Client: The site on this target, a carrier domain-containing protein from Pseudomonadota, features a phenylalanine on a helix, with glutamates close by.

The target sequence is: MDRTQIREKAGHVLITFLAHRGHEVTLAELDNLRSVGLDSLSMAELIFEVCEAFSIDDRLIRDDQLRSITSLGTLVDAIEDALTLSATN

The starting minibinder is: DEEDEIEEEFDELEKEAQERVEDMAKRRFERRKKRNDDDDDDDDADILDVERWLKERLKTLFRRVLKIDFEEIIEELEAQ

Folding the sequences together gives this model.
């Protein structure tokens, strides 16, 4: 998958996740996930759901990357890195 | 003493995280059960092993995220 495909799929997962929790946002509004008021536990749930959607082992996402996930863009960065690690040999 | 209050808050969030892990695992088990109704009878042991693995992955992930957030809170307090 290229980055554009990753962003589209991750954005869909994120919008669906937020809608189920009462947050109706557009893709343009996902540049700052802190602004939507997700708590720590909801962030962990989101990350787990994204990993399942991309068939990623969540252990491939490092703690420094988890700390950096604050937007759709940084989420896509983490997914891209994890997919690269999963595809390596 | 502030460390004691932070540890107490962390313990309460871990209890809440465990409840969310159980809820998520229950929802996934119910979805898998519906899909497997047409399958054979030997899947019960595999389903329990998958559910246990899922709970451990979720619990570990929740703990990682909670620790990161508490480290950020401590860093902010020390910067003041």
């Amino acid at each position: 998958m290229d980055r554009t495909q990753i962003r589209e799929k991750a954005g869909h997962v994120l919008i669906t996740f937020l809608a189920h929790r009462g947050h109706e946002v557009t893709l343009a509004e996902l540049d700052n996930l802190r602004s939507v008021g997700l708590d720590s536990l909801s962030m962990a749930e989101l990350i787990f759901e994204v990993c399942e959607a991309f068939s990623i082992d969540d252990r491939l996402i490092r703690d420094d990357q988890l700390r950096s996930i604050t937007s759709l863009g940084t989420l896509v960065d983490a997914i891209e890195d994890a997919l690269t690690l999963s595809a390596t040999n | 003493d502030e460390e004691d209050e932070i540890e107490e808050e962390f313990d309460e969030l871990e209890k809440e995280a465990q409840e969310r892990v159980e809820d998520m695992a229950k929802r996934r088990f119910e979805r898998r059960k519906k899909r497997n109704d047409d399958d054979d009878d030997d899947d019960d042991a595999d389903i329990l092993d998958v559910e246990r693995w899922l709970k451990e992955r979720l619990k570990t992930l929740f703990r990682r995220v909670l620790k990161i957030d508490f480290e950020e809170i401590i860093e902010e307090l020390e910067a003041q």

How do they meet?

Consultant: Every structure and verdict here comes from calculation, with no affinity measured. That phenylalanine is target F48, and L54, L58 and L61 of the binder's second helix rest against it. The same helix covers target A44 and reaches D63 and R67, while the first runs past target L41, E45 and E52. Each mutant is compared with the incumbent, the best design so far.

Client: What does R28L do in the first helix?

Consultant: It is predicted to be beneficial and becomes the incumbent. Arginine formed a salt bridge with target E52. Leucine gives that up but still touches E52 and adds F48, while binder R31 pairs with target E49. Covering the aromatic ring is probably worth more than the old charge pair.

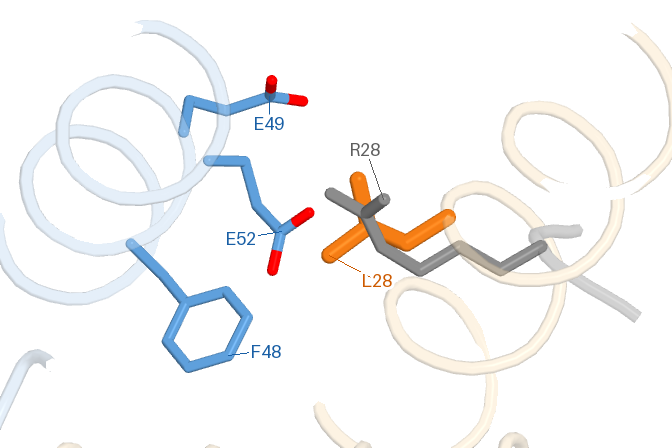
R28L beside target F48, E49 and E52, with the old side chain gray, the new one orange and target residues blue. In every panel, a dashed line is a polar contact in that particular model; the text goes by what most predictions agree on, which may be fewer bonds.

Client: And V65F, in the second helix?

Consultant: The calculation finds it neutral, so valine stays. Valine touches target S40 and A44, and the ring extends that to M43, I47 and L66. However, binder F62 leaves target A44 and E45, and binder A17 leaves L41, which may cancel the gain.

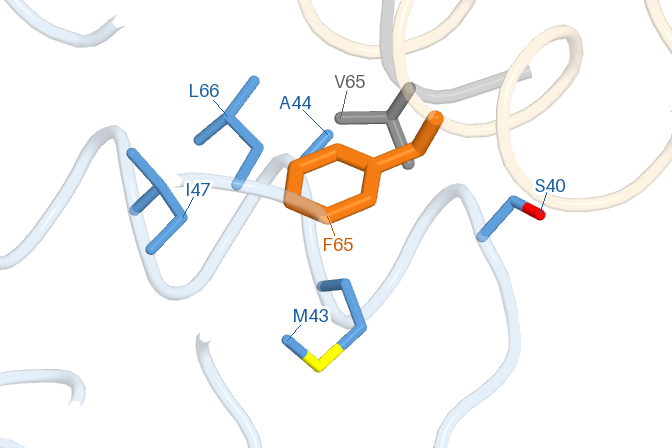
V65F with target S40, M43, A44, I47 and L66.

Client: What about L13I, M24R and R64H together?

Consultant: They are strongly disfavored, and no reliable pose emerges. In the incumbent, L13 only grazes target L41, M24 lies across E45, F48 and E49, and R64 pairs with D63 while hydrogen bonding to the backbone of D58 and I61. Putting charge beside F48 or losing arginine's reach could each hurt, but the swaps cannot be separated.

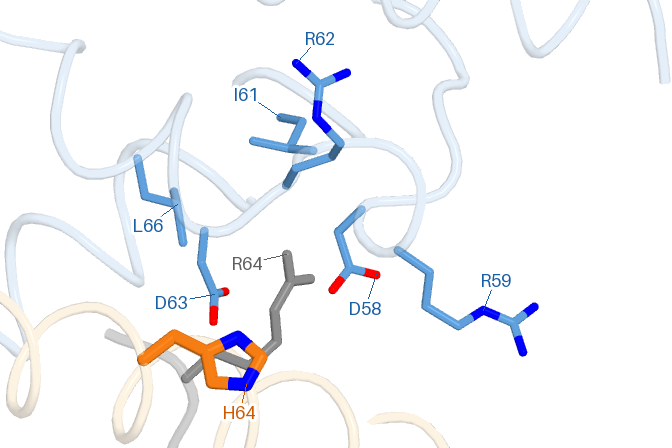
R64H with target D58, R59, I61, R62, D63 and L66.

Client: How do R31N and L58T fare?

Consultant: The pair is predicted to be deleterious. Asparagine loses the first helix's salt bridge to target E49. Threonine still touches F48, but it is smaller and more polar than leucine, and binder L54 slips off the ring. Either swap might be responsible.

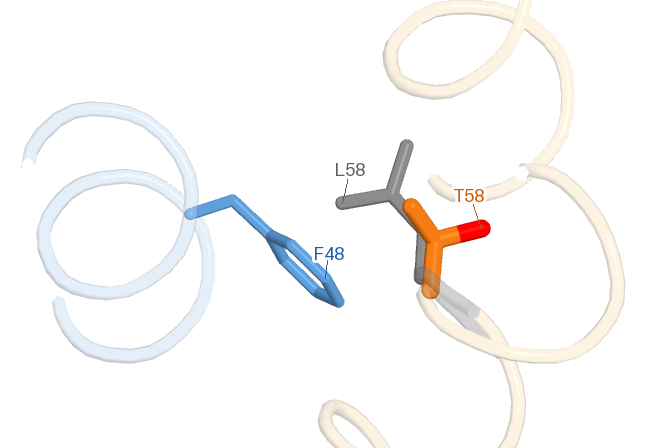
L58T against target F48.

Client: Suppose we combine E16R, L58I and D69N.

Consultant: That comes out neutral and is not kept. In the first helix, E16 touched target L41 and sat near the like-charged D39, whereas arginine finds no steady partner. Isoleucine maintains hydrophobic contact with F48, though binder L54 again loses it. Asparagine preserves aspartate's hydrogen bond to target S40, so that bond apparently needs no charge.

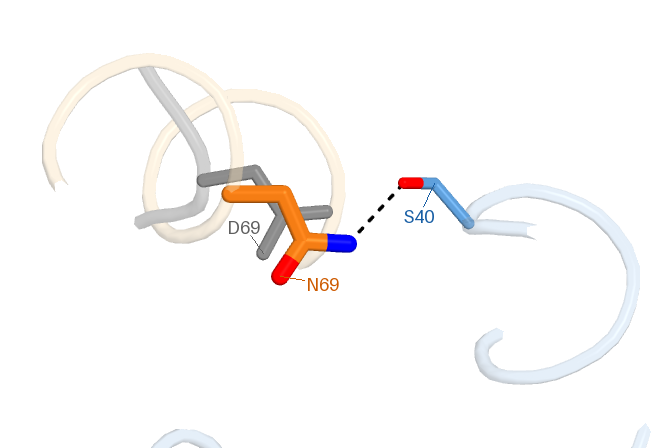
D69N beside target S40.

Client: What happens with R32E, L58V and E72G?

Consultant: The calculation disfavors them. At 32, in the first helix, a salt bridge to target E52 turns into a like-charge encounter. Valine offers F48 less surface than leucine. Glycine, a poor helix former, drops the salt bridge to target R67, and binder E75 loses its own. All are plausible costs, and none is isolated.

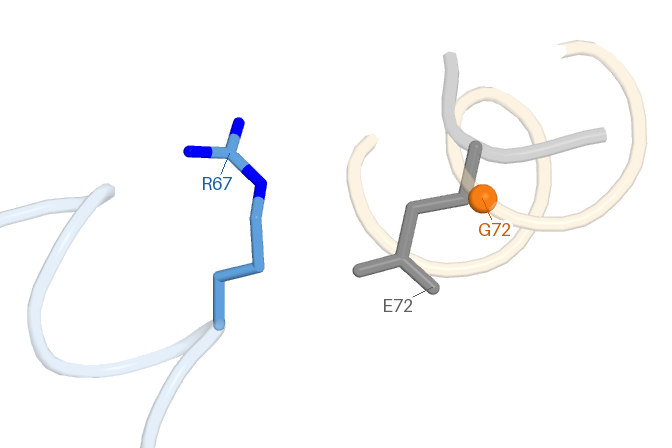
E72G near target R67.

Client: Take V65L, E71Q and E72R, all in the second helix.

Consultant: This mutant is favored, and all three swaps enter the incumbent. Leucine leaves target S40, keeps A44 and reaches the hydrophobic M43 and I47. Position 71 has no steady contact either way. R72 trades the salt bridge with target R67 for a hydrogen bond to its backbone, despite the positive charge of R34 and R67. Better hydrophobic packing is a reasonable guess, but the credit belongs to the set.

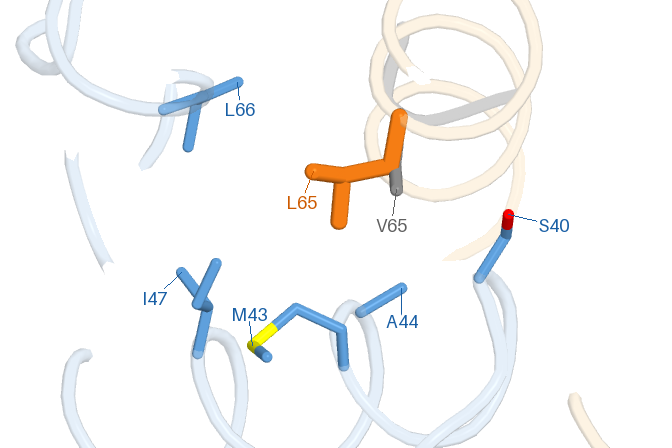
V65L with target S40, M43, A44, I47 and L66.

Client: What about M24I alone?

Consultant: It is predicted to be deleterious. Methionine stretches from the first helix across target E45, F48 and E49, while isoleucine touches L41 and E45. Binder R20 also loses its salt bridge with E45 and pairs with D39. The shorter, branched side chain seems to lack the reach for F48.

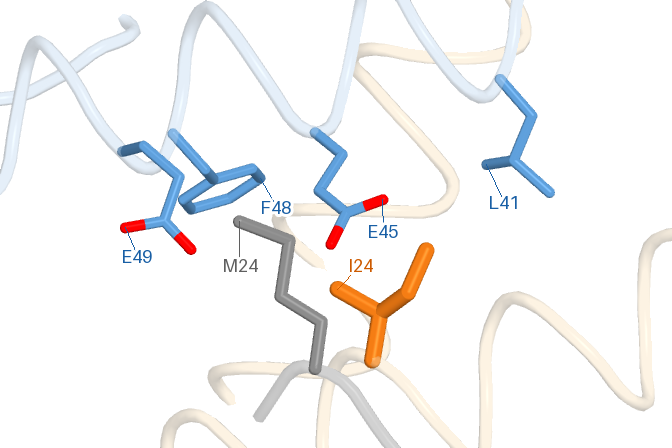
M24I with target L41, E45, F48 and E49.

Client: And R57K with L58H?

Consultant: The predicted effect is severely deleterious, leaving no trustworthy pose. In the incumbent, R57 leans on target F48 and pairs with D58, while binder L58 covers A44 and F48. Lysine preserves the charge, so polar histidine in a hydrophobic contact is the likelier culprit, although that is only an inference.

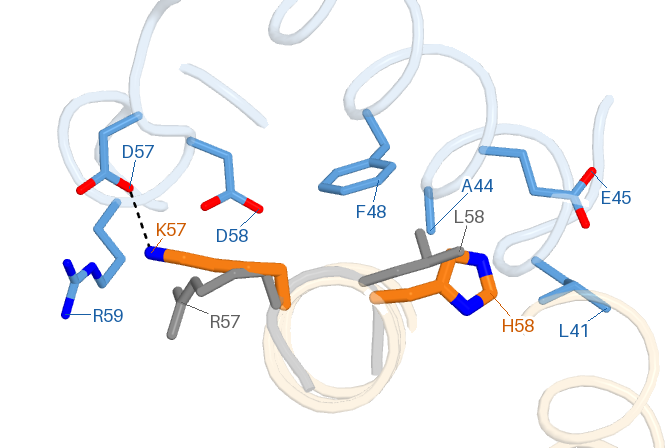
R57K and L58H with target L41, A44, E45, F48, D57, D58 and R59.

Client: What if M24I comes with F10V and R72K?

Consultant: The combination is neutral, and the incumbent stands. Position 10 has no steady target contact before or after. Lysine touches target R67 without arginine's backbone bond. I24 again misses F48, but binder V21 now meets L41 and binder R27 pairs with E45. Those contacts may compensate, so the cost of M24I appears to depend on context.

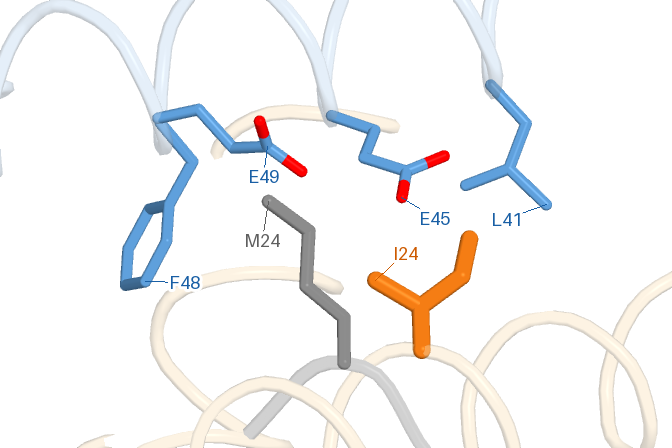
M24I with target L41, E45, F48 and E49.

Client: And M24I with R20K?

Consultant: That is heavily disfavored. From the first helix, R20 touches target L41, hydrogen bonds to S42 and pairs with E45. Lysine keeps only L41, and I24 keeps only E45. Since M24I alone costs less, lysine probably adds to the damage, perhaps because it cannot match arginine's spread of hydrogen-bond donors.

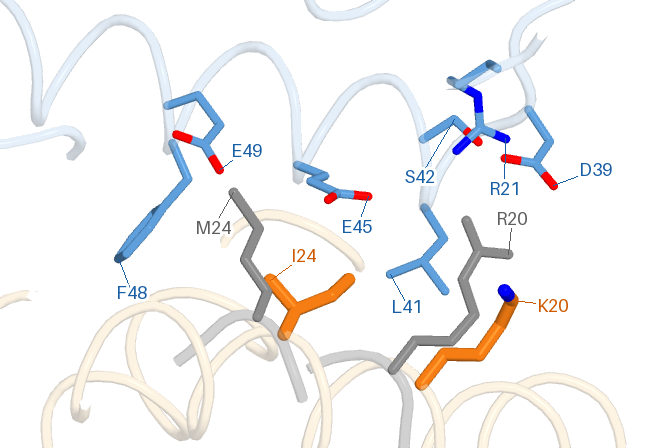
R20K and M24I with target R21, D39, L41, S42, E45, F48 and E49.

Client: How do V21I and L65F come out?

Consultant: They are predicted to be beneficial, and both are carried forward. Position 21, in the first helix, just brushes target L41 with either residue. F65 keeps leucine's contacts with M43, A44 and I47 and adds target S40 and L66, while binder A17 returns to L41. The ring seems to fill this patch well, but V65F was neutral earlier, so I21 or the swaps at 71 and 72 may matter too.

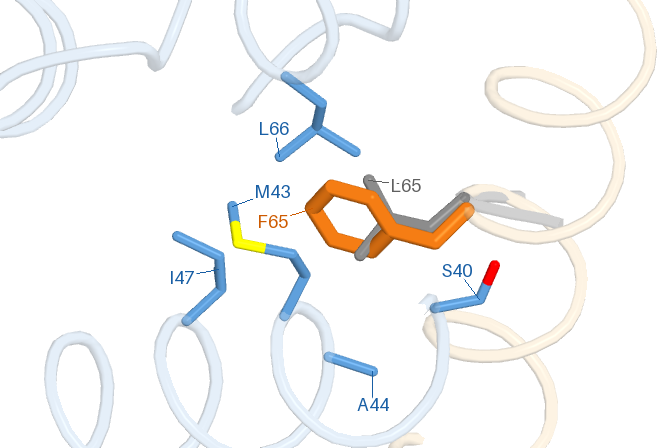
L65F with target S40, M43, A44, I47 and L66.

Client: What of F62V, F65Q and D69S?

Consultant: The calculation disfavors them by a wide margin. Valine at 62 keeps target L41 and exchanges S40 for A44. Glutamine holds S40 and A44 but abandons target M43, I47 and L66. Serine still hydrogen bonds to S40. Removing both rings from the second helix probably leaves too much hydrophobic surface uncovered.

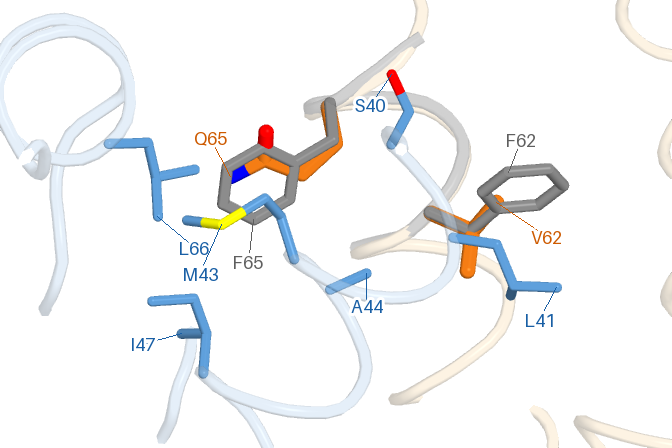
F65Q and F62V with target S40, L41, M43, A44, I47 and L66.

Client: What does R57D do by itself?

Consultant: It is predicted to be strongly deleterious. Aspartate still touches target F48, but the salt bridge to target D58 becomes a meeting of negative charges, and the contact with R59 goes. Arginine's attraction to D58 seems to outweigh its closeness to the positive R59.

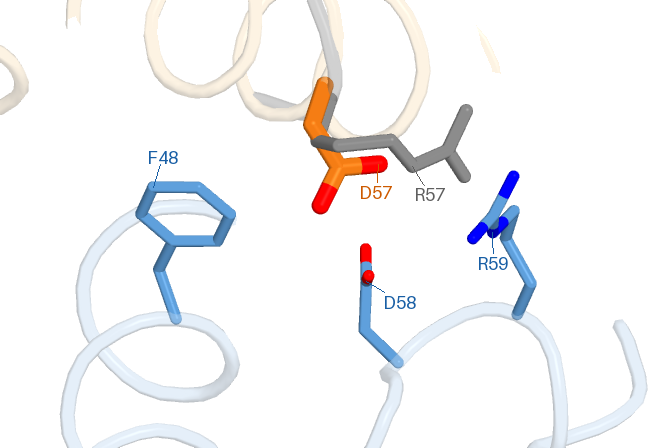
R57D with target F48, D58 and R59.

Client: And A17G with D49E?

Consultant: These are sharply disfavored. Alanine rests on target L41, which glycine hardly reaches, and binder position 49 has no steady contact in either form. Glycine may loosen the first helix, but the contacts alone do not explain so large a drop.

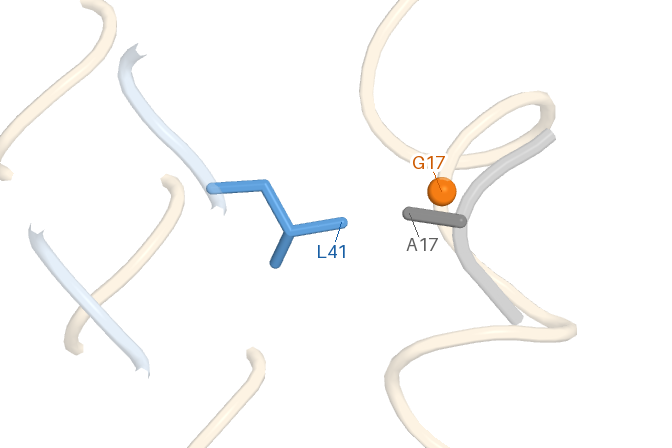
A17G beside target L41.

Client: How about R32I?

Consultant: The prediction is deleterious. Isoleucine loses the salt bridge to target E52 and finds no replacement. Elsewhere along the first helix, A17 leaves target L41 and M24 leaves F48. Arginine may help hold this helix in place, which also fits the result for the mutant containing R32E.

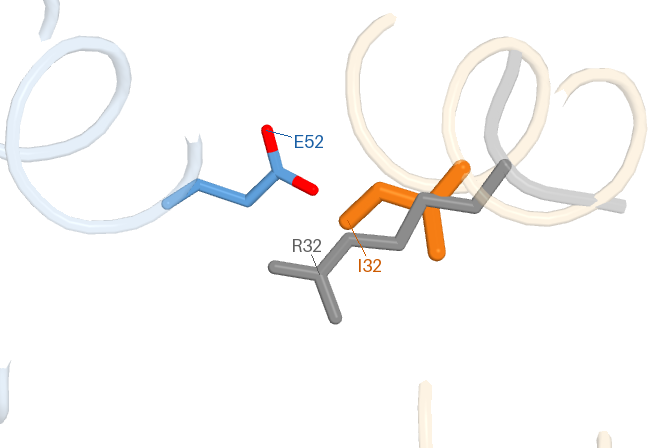
R32I near target E52, with the old binder laid onto the new pose.

Client: And R35E with E76A?

Consultant: They are neutral in the calculation and are not adopted. Position 35, in the first helix, has no steady partner either way. Alanine at 76 gives up a salt bridge to target R34, while binder R72 settles against R67. That outlying bridge looks dispensable in this combination.

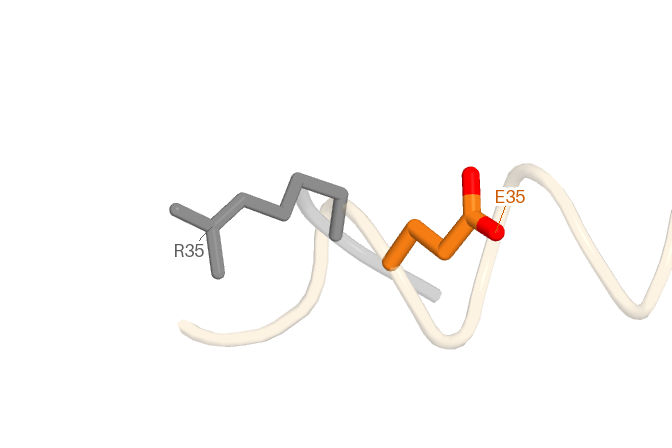
R35E, with no target residue close enough to be drawn.

Client: Which design is best overall?

Consultant: The one carrying V21I, R28L, V65F, E71Q and E72R. It is very strongly favored over the start, and its interface is confidently predicted.

Its sequence is: DEEDEIEEEFDELEKEAQERIEDMAKRLFERRKKRNDDDDDDDDADILDVERWLKERLKTLFRRFLKIDFQRIIEELEAQ

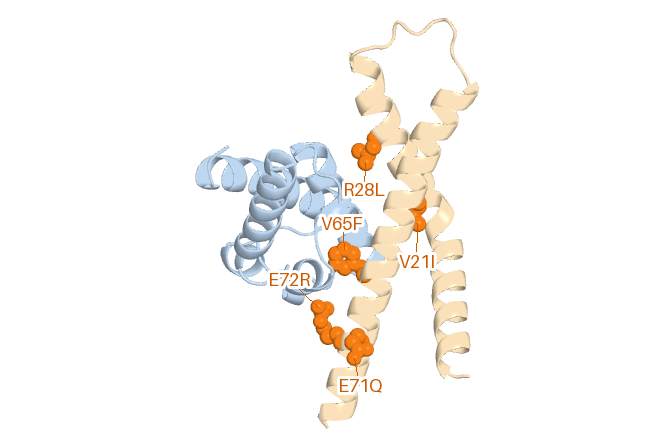
The final complex, with the target pale blue, the binder pale orange and side chains that differ from the start as orange spheres.

Client: So what does this target want from a binder?

Consultant: The predictions favor a hydrophobic center bordered by well-placed arginines. Around target F48, they favor leucine at binder 28, the reach of methionine at 24 and a sizable aliphatic residue at 58. Binder L54 and L61 also sit there, though neither is varied. Over target M43, A44, I47 and L66, they favor a large hydrophobe at 65, with phenylalanine best only in the right surroundings. Binder F62 and A17 cover target L41.

At the border, the clearest cases are binder R57 facing target D58 and R32 facing E52. R20 at target E45, R31 at E49 and R64 at D63 have support only from combined swaps. Binder 69 seems to need just a hydrogen-bonding group for target S40, and the salt bridges from 72 and 76 appear optional.

The calculations discourage negative charge opposite target D58 or E52, and disfavor mutants with polar residues at binder 58 or 65, lysine at 20, or glycine at 17 or 72, although most of those swaps never appear alone.